# A nanobody against an Fe/B12 periplasmic-binding protein

The target is an Fe/B12 periplasmic-binding domain-containing protein from a Nitrospirota bacterium.

Target sequence: MAKLEQLRVPVFLMSPKTMEDIFGHINTVGRLVGHEKEGRLVVQGLRDRLAEVGRRLTRAKRIRVFYVVNTDPLISIGSASFIHQMVELAGGENIAGRMTMPYPKVSLEEVIRKDPEVIIFPIGTTEGIPEAEQNGWRKWTGLSAVAHNRLYQVQGVLVNRPGPRVVEGIEVLAHLLHPELFSSKESAR

Starting nanobody, numbered sequentially along the chain: QVQLQESGGGLVQAGGSLRLSCAASEHIFSNYAMGWFRQAPGKEREFVAAITLSSRSTYYADSVKGRFTISRDNAKRTQYLQMSSLKPEDTAVYYCAASPGLTGLPKESEYYYWGQGTQVTVSS

The two are predicted to dock like this:
């Protein structure tokens, strides 16, 4: 997986819209570099891991998610973004998911009305949201996410690039959204 | 499967120092915030310290602030609690814990992975 990610692939092959596009691109890169069987094994491994996430989430209630791309202006993810698909596959309900553009500007009033149960901040990028701004959301004590202290950081590299690591990103998101389904303990003591 | 394992506890004189270590599985260390709790005999378990996944924010209980320092070593997948100026009231079983949350003052219920605990005894 990491080996195939290090290879340069023509831009038109690396603009996937769906999970199947990502799998198709991995198979194509494998064929182009003479490693077709290895590419198919990588894809099968990714499919198996994704299927396991789906099995654990089968009867889980979907969790309302607000993903913060930027705070001023306030920008989230819409249904055209790949991150939206990842949130959905992880058992989340994107509160901005009815907006069709990939990175819509949202109003604070809309976020409060939708009442997210989880707020997610990507980290590890030069354009990441400062932690002071992340913690600034705690003043909105009426939000379910704030009342239950469900403000989470996620490694930006796992969610910002649609590629082979996308399944790892989905697994991490699923743990954040449904911790009882993926941990050995429901809560501390 | 053991996912968090504390070490470094023991007996120490008041005023002394001790460093606790918590080795974590790759999945937990890479994707979760880390913290320490402690439980003295006959008392409820209490928060001691936490460090965010980014390692840019640390949080401390008032009773240890200025004396204890939490840190992470990514290469060793280990978090540390450096304890200095130890007092007899710091005597407790210390637990390493992991949480998916970005928290300013994490509550025990927000930690989903727990170590077995290591005893720290501070003699007067």
């Amino acid at each position: 997986m990491a080996k195939l990610e290090q290879l340069r692939v023509p831009v038109f092959l690396m603009s996937p819209k769906t999970m199947e596009d990502i799998f198709g691109h991995i198979n194509t890169v494998g064929r182009l570099v003479g490693h077709e069987k290895e590419g198919r094994l990588v894809v099968q491994g990714l499919r198996d891991r994704l299927a396991e996430v789906g099995r654990r989430l089968t009867r889980a209630k979907r969790i309302r998610v607000f993903y913060v791309v930027n705070t001023d202006p306030l920008i989230s993810i819409g249904s055209a973004s790949f991150i939206h698909q990842m949130v959905e596959l992880a058992g989340g309900e994107n509160i901005a998911g009815r907006m069709t553009m990939p990175y819509p500007k949202v109003s604070l009033e809309e976020v409060i009305r939708k009442d997210p149960e989880v707020i997610i901040f990507p980290i590890g990028t030069t354009e990441g949201i400062p932690e002071a701004e992340q913690n600034g959301w705690r003043k909105w004590t009426g939000l379910s996410a704030v009342a239950h202290n469900r403000l989470y950081q996620v490694q930006g590299v796992l969610v910002n690039r649609p590629g082979p690591r996308v399944v790892e990103g989905i697994e991490v998101l699923a743990h954040l959204l449904h911790p009882e389904l993926f941990s050995s303990k429901e809560s501390a003591r | 499967q053991v996912q968090l394992q504390e070490s470094g506890g023991g007996l120490v004189q008041a005023g002394g120092s001790l460093r606790l270590s918590c080795a974590a599985s790759e999945h937990i260390f890479s994707n979760y915030a880390m913290g320490w709790f402690r439980q003295a005999p006959g008392k409820e378990r209490e928060f001691v310290a936490a460090i965010t996944l980014s390692s840019r924010s640390t949080y401390y209980a008032d009773s240890v602030k200025g004396r204890f320092t939490i840190s992470r070593d990514n290469a060793k997948r280990t978090q540390y609690l450096q304890m200095s100026s130890l007092k007899p009231e710091d005597t407790a079983v210390y637990y390493c814990a992991a949480s998916p949350g970005l928290t300013g003052l994490p509550k025990e219920s927000e930690y989903y992975y727990w170590g077995q605990g290591t005893q720290v005894t501070v003699s007067s």

All structures and binding outcomes here are computational predictions, and none has been measured.

## CDR3 and CDR1

Round 1 examines G101T in the binder's CDR3. Predicted binding is diminished by it. G101 only grazes target L151 and Y152, and the threonine variant cannot be placed on the target with confidence. The loop may need glycine's small size or backbone freedom here. The starting design remains the reference, the best design so far.

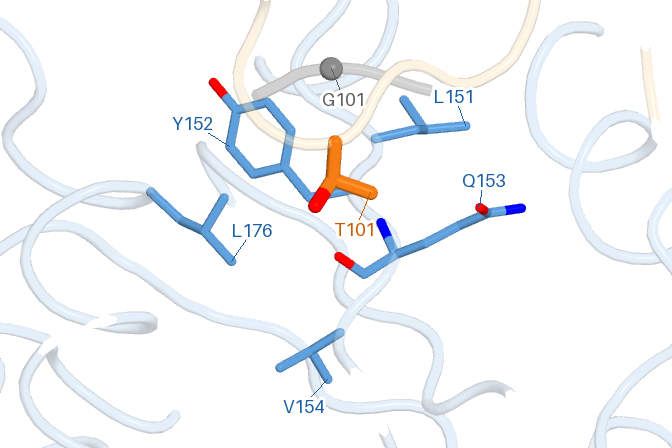
G101T laid onto the earlier pose near target L151, Y152 and Q153, with the old side chain gray, the new one orange and target residues blue. Throughout, dashed lines are the polar contacts of just the one model drawn; some don't hold up in repeat predictions, and the text doesn't count them.

Introduced together in round 2, the CDR3 mutations S99T and Y112V are a predicted improvement for binding. Binder position 99 has no consistent target contact with either side chain. Y112 rests against target P179, whereas V112 lies against H175 and F182 and forms a main-chain hydrogen bond with S184.

The binder settles into a different position. Its H27 now packs against and hydrogen-bonds to target E168, and its Y32 reaches target V172, while hydrogen bonds from binder T52 to target E131 and binder E110 to target N149 disappear. The compact valine may permit this new seating, but neither mutation is tested alone. Both enter the reference.

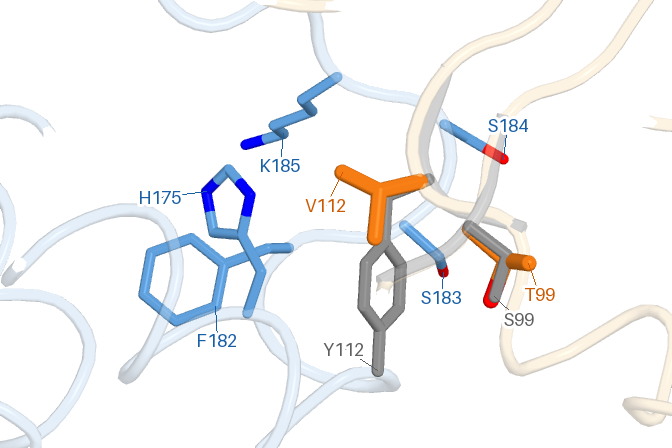
Y112V and S99T, with the old binder laid onto the new pose, near target H175, F182 and S184.

In round 3, Y32R in CDR1 and Y111R in CDR3 are expected to lower affinity sharply. Binder Y32 lies against target V172 and H175 and hydrogen-bonds to H175, while binder Y111 only brushes target S183. With both arginines, no reliable complex emerges. Losing the well-engaged ring at 32 is the likelier cause, though the pair does not isolate it. The reference is unchanged.

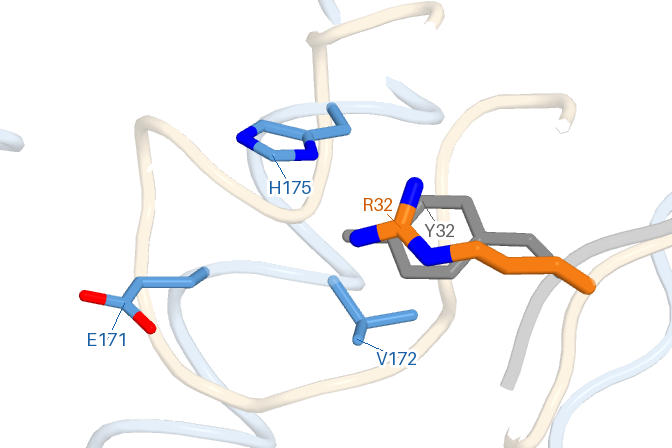
Y32R laid onto the earlier pose, beside target E171, V172 and H175.

## The loops along target Y152 to H175

For round 4, with S54G in CDR2 and L102S in CDR3, the model expects binding to rise. Binder S54 makes a backbone hydrogen bond to target Q153, and G54 has no lasting contact. Binder L102 by now leans only on target Y152, as does the serine replacing it. Binder N31 loses its contacts with target E168 and V172, and binder P100 leaves target Y152. These losses do not explain the gain, which cannot be assigned to either mutation. Both are carried forward.

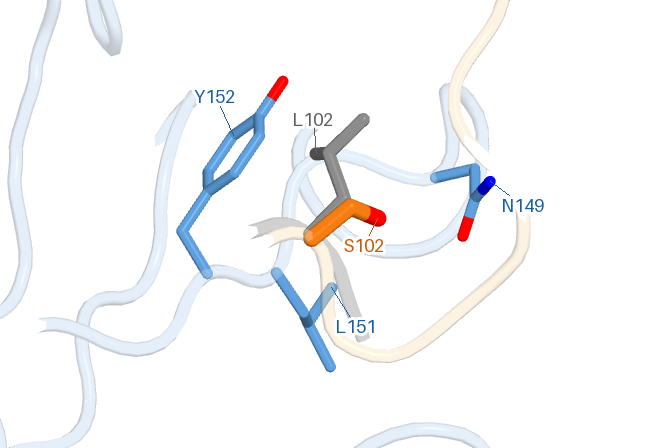
L102S beside target N149, L151 and Y152.

For this binder, Y32I in round 5 is predicted to hinder binding severely. The tyrosine's packing against target V172 and H175 and its hydrogen bond to H175 all vanish, and isoleucine finds no stable partner. The binder moves, its H27 leaving target E168 and its S30 and L53 leaving target Q155. Hydrophobicity alone appears insufficient: tyrosine offers a longer reach, a flat ring and a hydroxyl. The reference keeps Y32.

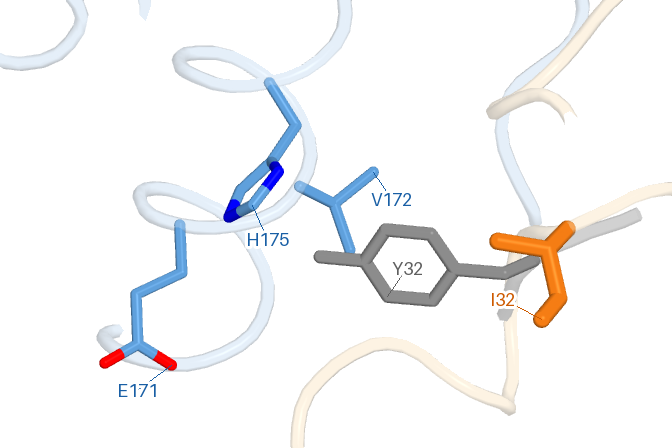
Y32I near target E171, V172 and H175.

## The middle and base of CDR3

Against the target, T103I in round 6 makes for a better predicted binder. Binder T103 hydrogen-bonds to target R138 and to the backbone of L151, pairs its main chain with L151, and lies against L151, Y152 and Q153. Isoleucine retains that pairing and packing, bonds to R138 through its backbone, and adds packing against target Q134 and R138.

The larger nonpolar side chain probably fills the site better, since even polar residues such as glutamine and arginine offer carbon chains to lie against. Binder L53 loses contact with target Q155, and binder V112 with target P179, but I103 joins the reference.

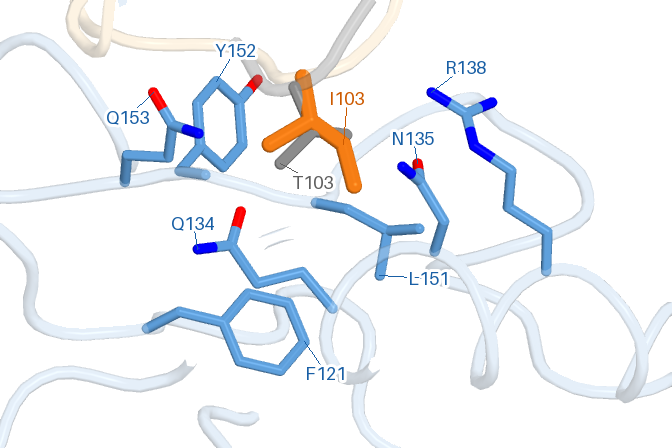
T103I among target Q134, R138, L151, Y152 and Q153.

Round 7 examines Y111F. Predicted binding is essentially unaffected by it. Either ring makes only glancing contact with target S183, so the hydroxyl seems dispensable. Binder P100 gains contact with target Y152 without clear benefit, and the reference keeps Y111.

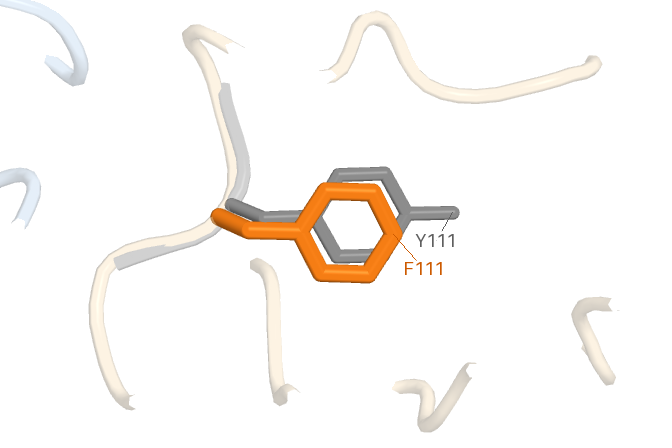
Y111F, with no target residue close enough to be drawn.

Introduced in round 8, S102I and I103T are a large predicted setback for binding. Binder S102 touches target Y152, and I102 adds target N149. At binder position 103, threonine recovers its earlier hydrogen bonds but gives up packing against target Q134 and R138. This reverses round 6 and plausibly accounts for part of the drop, while the effect of I102 alone is unknown. Neither mutation is kept.

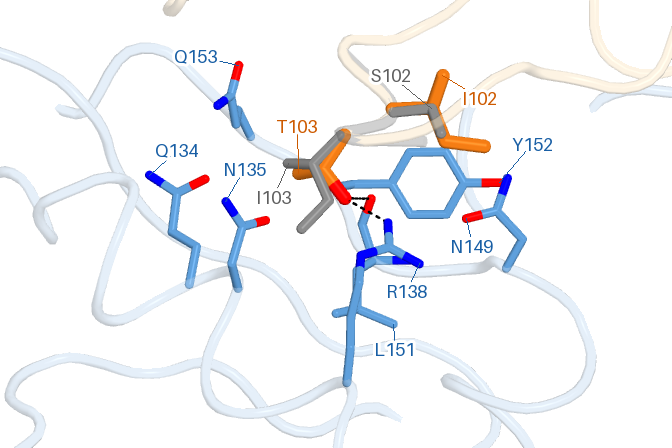
I103T and S102I near target Q134, R138, N149, L151 and Y152.

G104Q in round 9 is expected to leave affinity about intact. Binder G104 sits at the fringe of target R138 and N149. Glutamine lies against both and hydrogen-bonds to R138, but binder I103 loses its backbone bond to that same arginine. One bond seems to be traded for another, and the reference retains glycine.

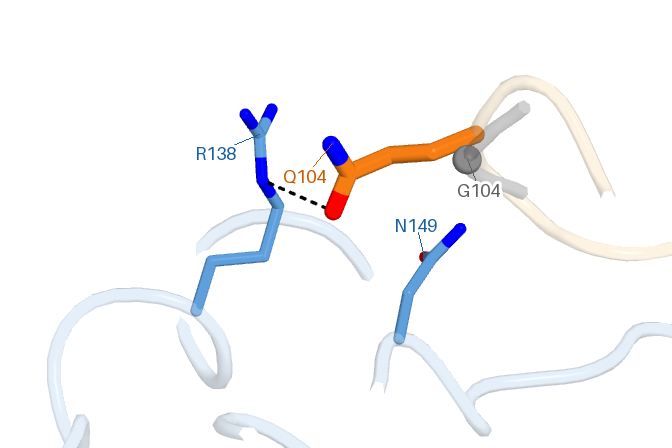
G104Q beside target R138 and N149.

For I103Y in round 10, the model expects binding to fall steeply. Tyrosine keeps the main-chain pairing with target L151, reaches target F121 and E131, and hydrogen-bonds to target Q134. It loses isoleucine's contact with target Y152, and its backbone bonds to target N149 in place of R138.

Binder H27 gains a hydrogen bond to target E168, but in CDR2, L53 and R56 come away from target Q153 and E131, respectively. The ring may be too bulky to fit without disturbing the neighboring loop. I103 stays in the reference.

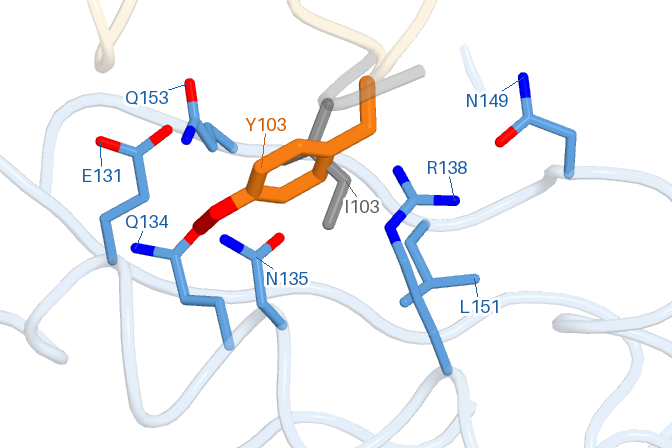
I103Y among target E131, Q134, R138, N149, L151 and Q153.

For this binder, P100I and Y111L in round 11 are predicted to hinder binding. Binder P100 sits against target H175 and L176, and isoleucine adds Y152 and P179. L111, like the tyrosine, hardly meets target S183.

Binder H27 and N31 gain hydrogen bonds to target E168, and N31 exchanges target L158 for V172. Meanwhile, packing is lost between binder I103 and target R138, and between binder E110 and target P179. Proline's rigidity may help shape CDR3, although the leucine could also be responsible. Both mutations are dropped.

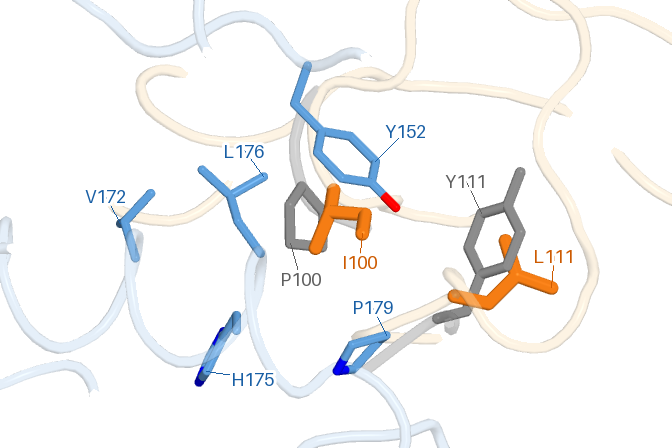
P100I and Y111L, shown with target Y152, H175, L176 and P179.

## The three loops around target R138, Q153 and E168

Against the target, the CDR1 mutation N31Q in round 12 makes for a worse predicted binder. Binder N31 touches target L158, and the longer glutamine also reaches Q155 and V172. Binder V112 regains target P179 as well. The added contacts leave the decline unexplained, and the reference keeps N31.

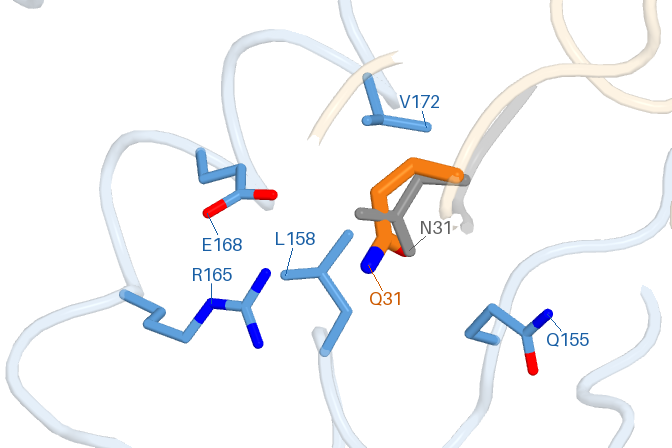
N31Q near target Q155, L158 and V172.

Round 13 examines S30D in CDR1 with G104D in CDR3. Predicted binding is about the same with them. Binder position 30 keeps its backbone hydrogen bond to target Q155. Where glycine made little contact, D104 forms a salt bridge with target R138 and lies against N149. However, binder I103 again loses its backbone bond to R138, and binder E26 loses its salt bridge with target R165. The gains and losses may cancel, and the reference stands.

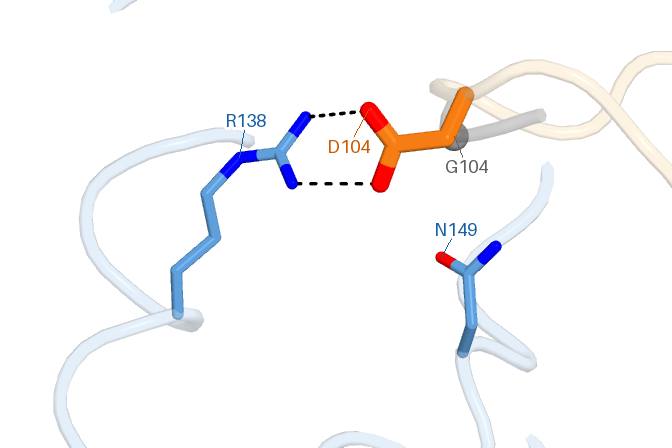
G104D beside target R138 and N149.

Introduced in round 14, the CDR1 mutation H27Y is a major predicted setback for binding. Binder H27 rests against target E168, whereas tyrosine lies against E171, and the binder repositions. Its N31 gains hydrogen bonds to the backbone of target Q153 and Q155 and trades L158 for V172. Its E26 loses the salt bridge with target R165, and its Y32 leaves target V172. The larger ring seems to unseat CDR1, so the reference keeps histidine.

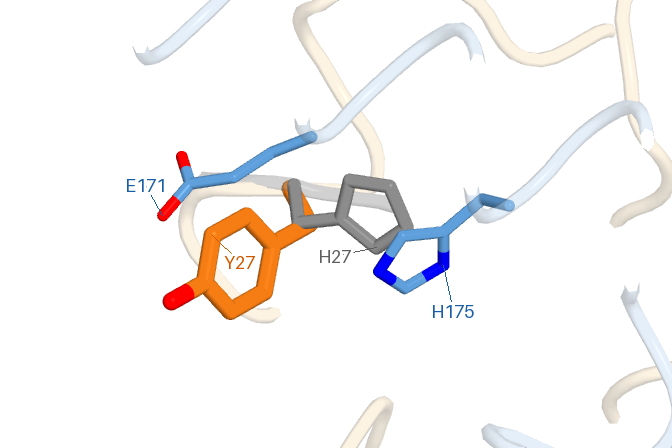
H27Y, with the old binder laid onto the new pose, near target E171 and H175.

G54D in round 15 is expected to raise affinity. In the current reference, binder G54 makes a backbone hydrogen bond to target Q153. Aspartate preserves it, adds a side-chain hydrogen bond and lies against the same glutamine, while binder S57 gains a hydrogen bond to target E131. A short carboxylate is a natural acceptor for a glutamine amide, and here it probably steadies CDR2 at no cost to existing contacts. D54 enters the reference.

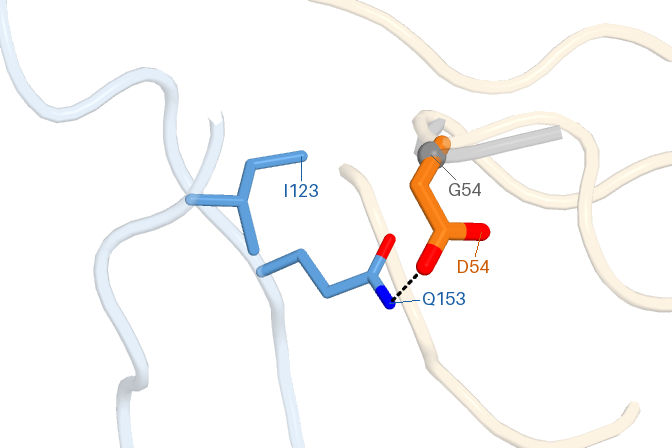
G54D beside target I123 and Q153.

## What the target wants

The best design overall carries S54D, S99T, L102S, T103I and Y112V relative to the start. Its interface is modelled with confidence, and its predicted binding is far better.

Final sequence: QVQLQESGGGLVQAGGSLRLSCAASEHIFSNYAMGWFRQAPGKEREFVAAITLDSRSTYYADSVKGRFTISRDNAKRTQYLQMSSLKPEDTAVYYCAATPGSIGLPKESEYVYWGQGTQVTVSS

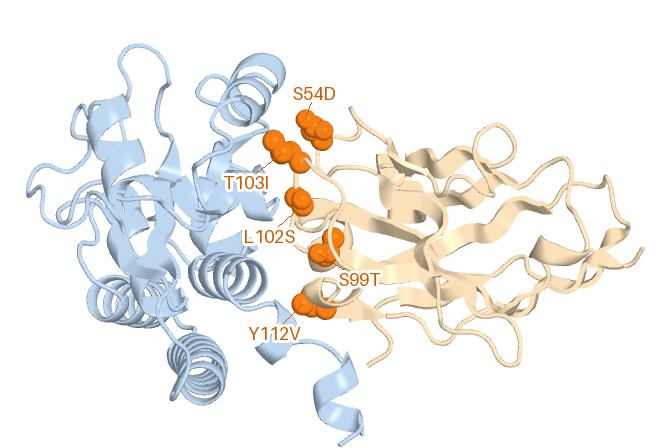
The whole final complex, with the target pale blue, the binder pale orange and side chains that differ from the start as orange spheres.

The predictions favor a binder that holds two target surfaces. Along the target strand from L151 to Q155, they favor main-chain pairing by binder G101 and I103. Position 103 suits a medium-sized aliphatic side chain that also reaches target Q134 and R138, with isoleucine preferred to both threonine and tyrosine. At binder position 54, a short hydrogen-bond acceptor, aspartate, suits target Q153.

On the target helix from E168 to L176, they favor tyrosine at binder position 32 against V172 and H175, and histidine at 27 against E168. Binder P100 and V112 also rest on target H175, though their support, like that for T99 and S102, comes only from paired mutations.

The predictions argue against enlarging binder positions 27, 31 and 101, replacing Y32, or placing a bulky ring at 103. Polar additions at 104 and removing the hydroxyl at 111 bring no clear gain. Extra contacts alone are a poor guide on this target, especially when they displace those that already hold the loops in place.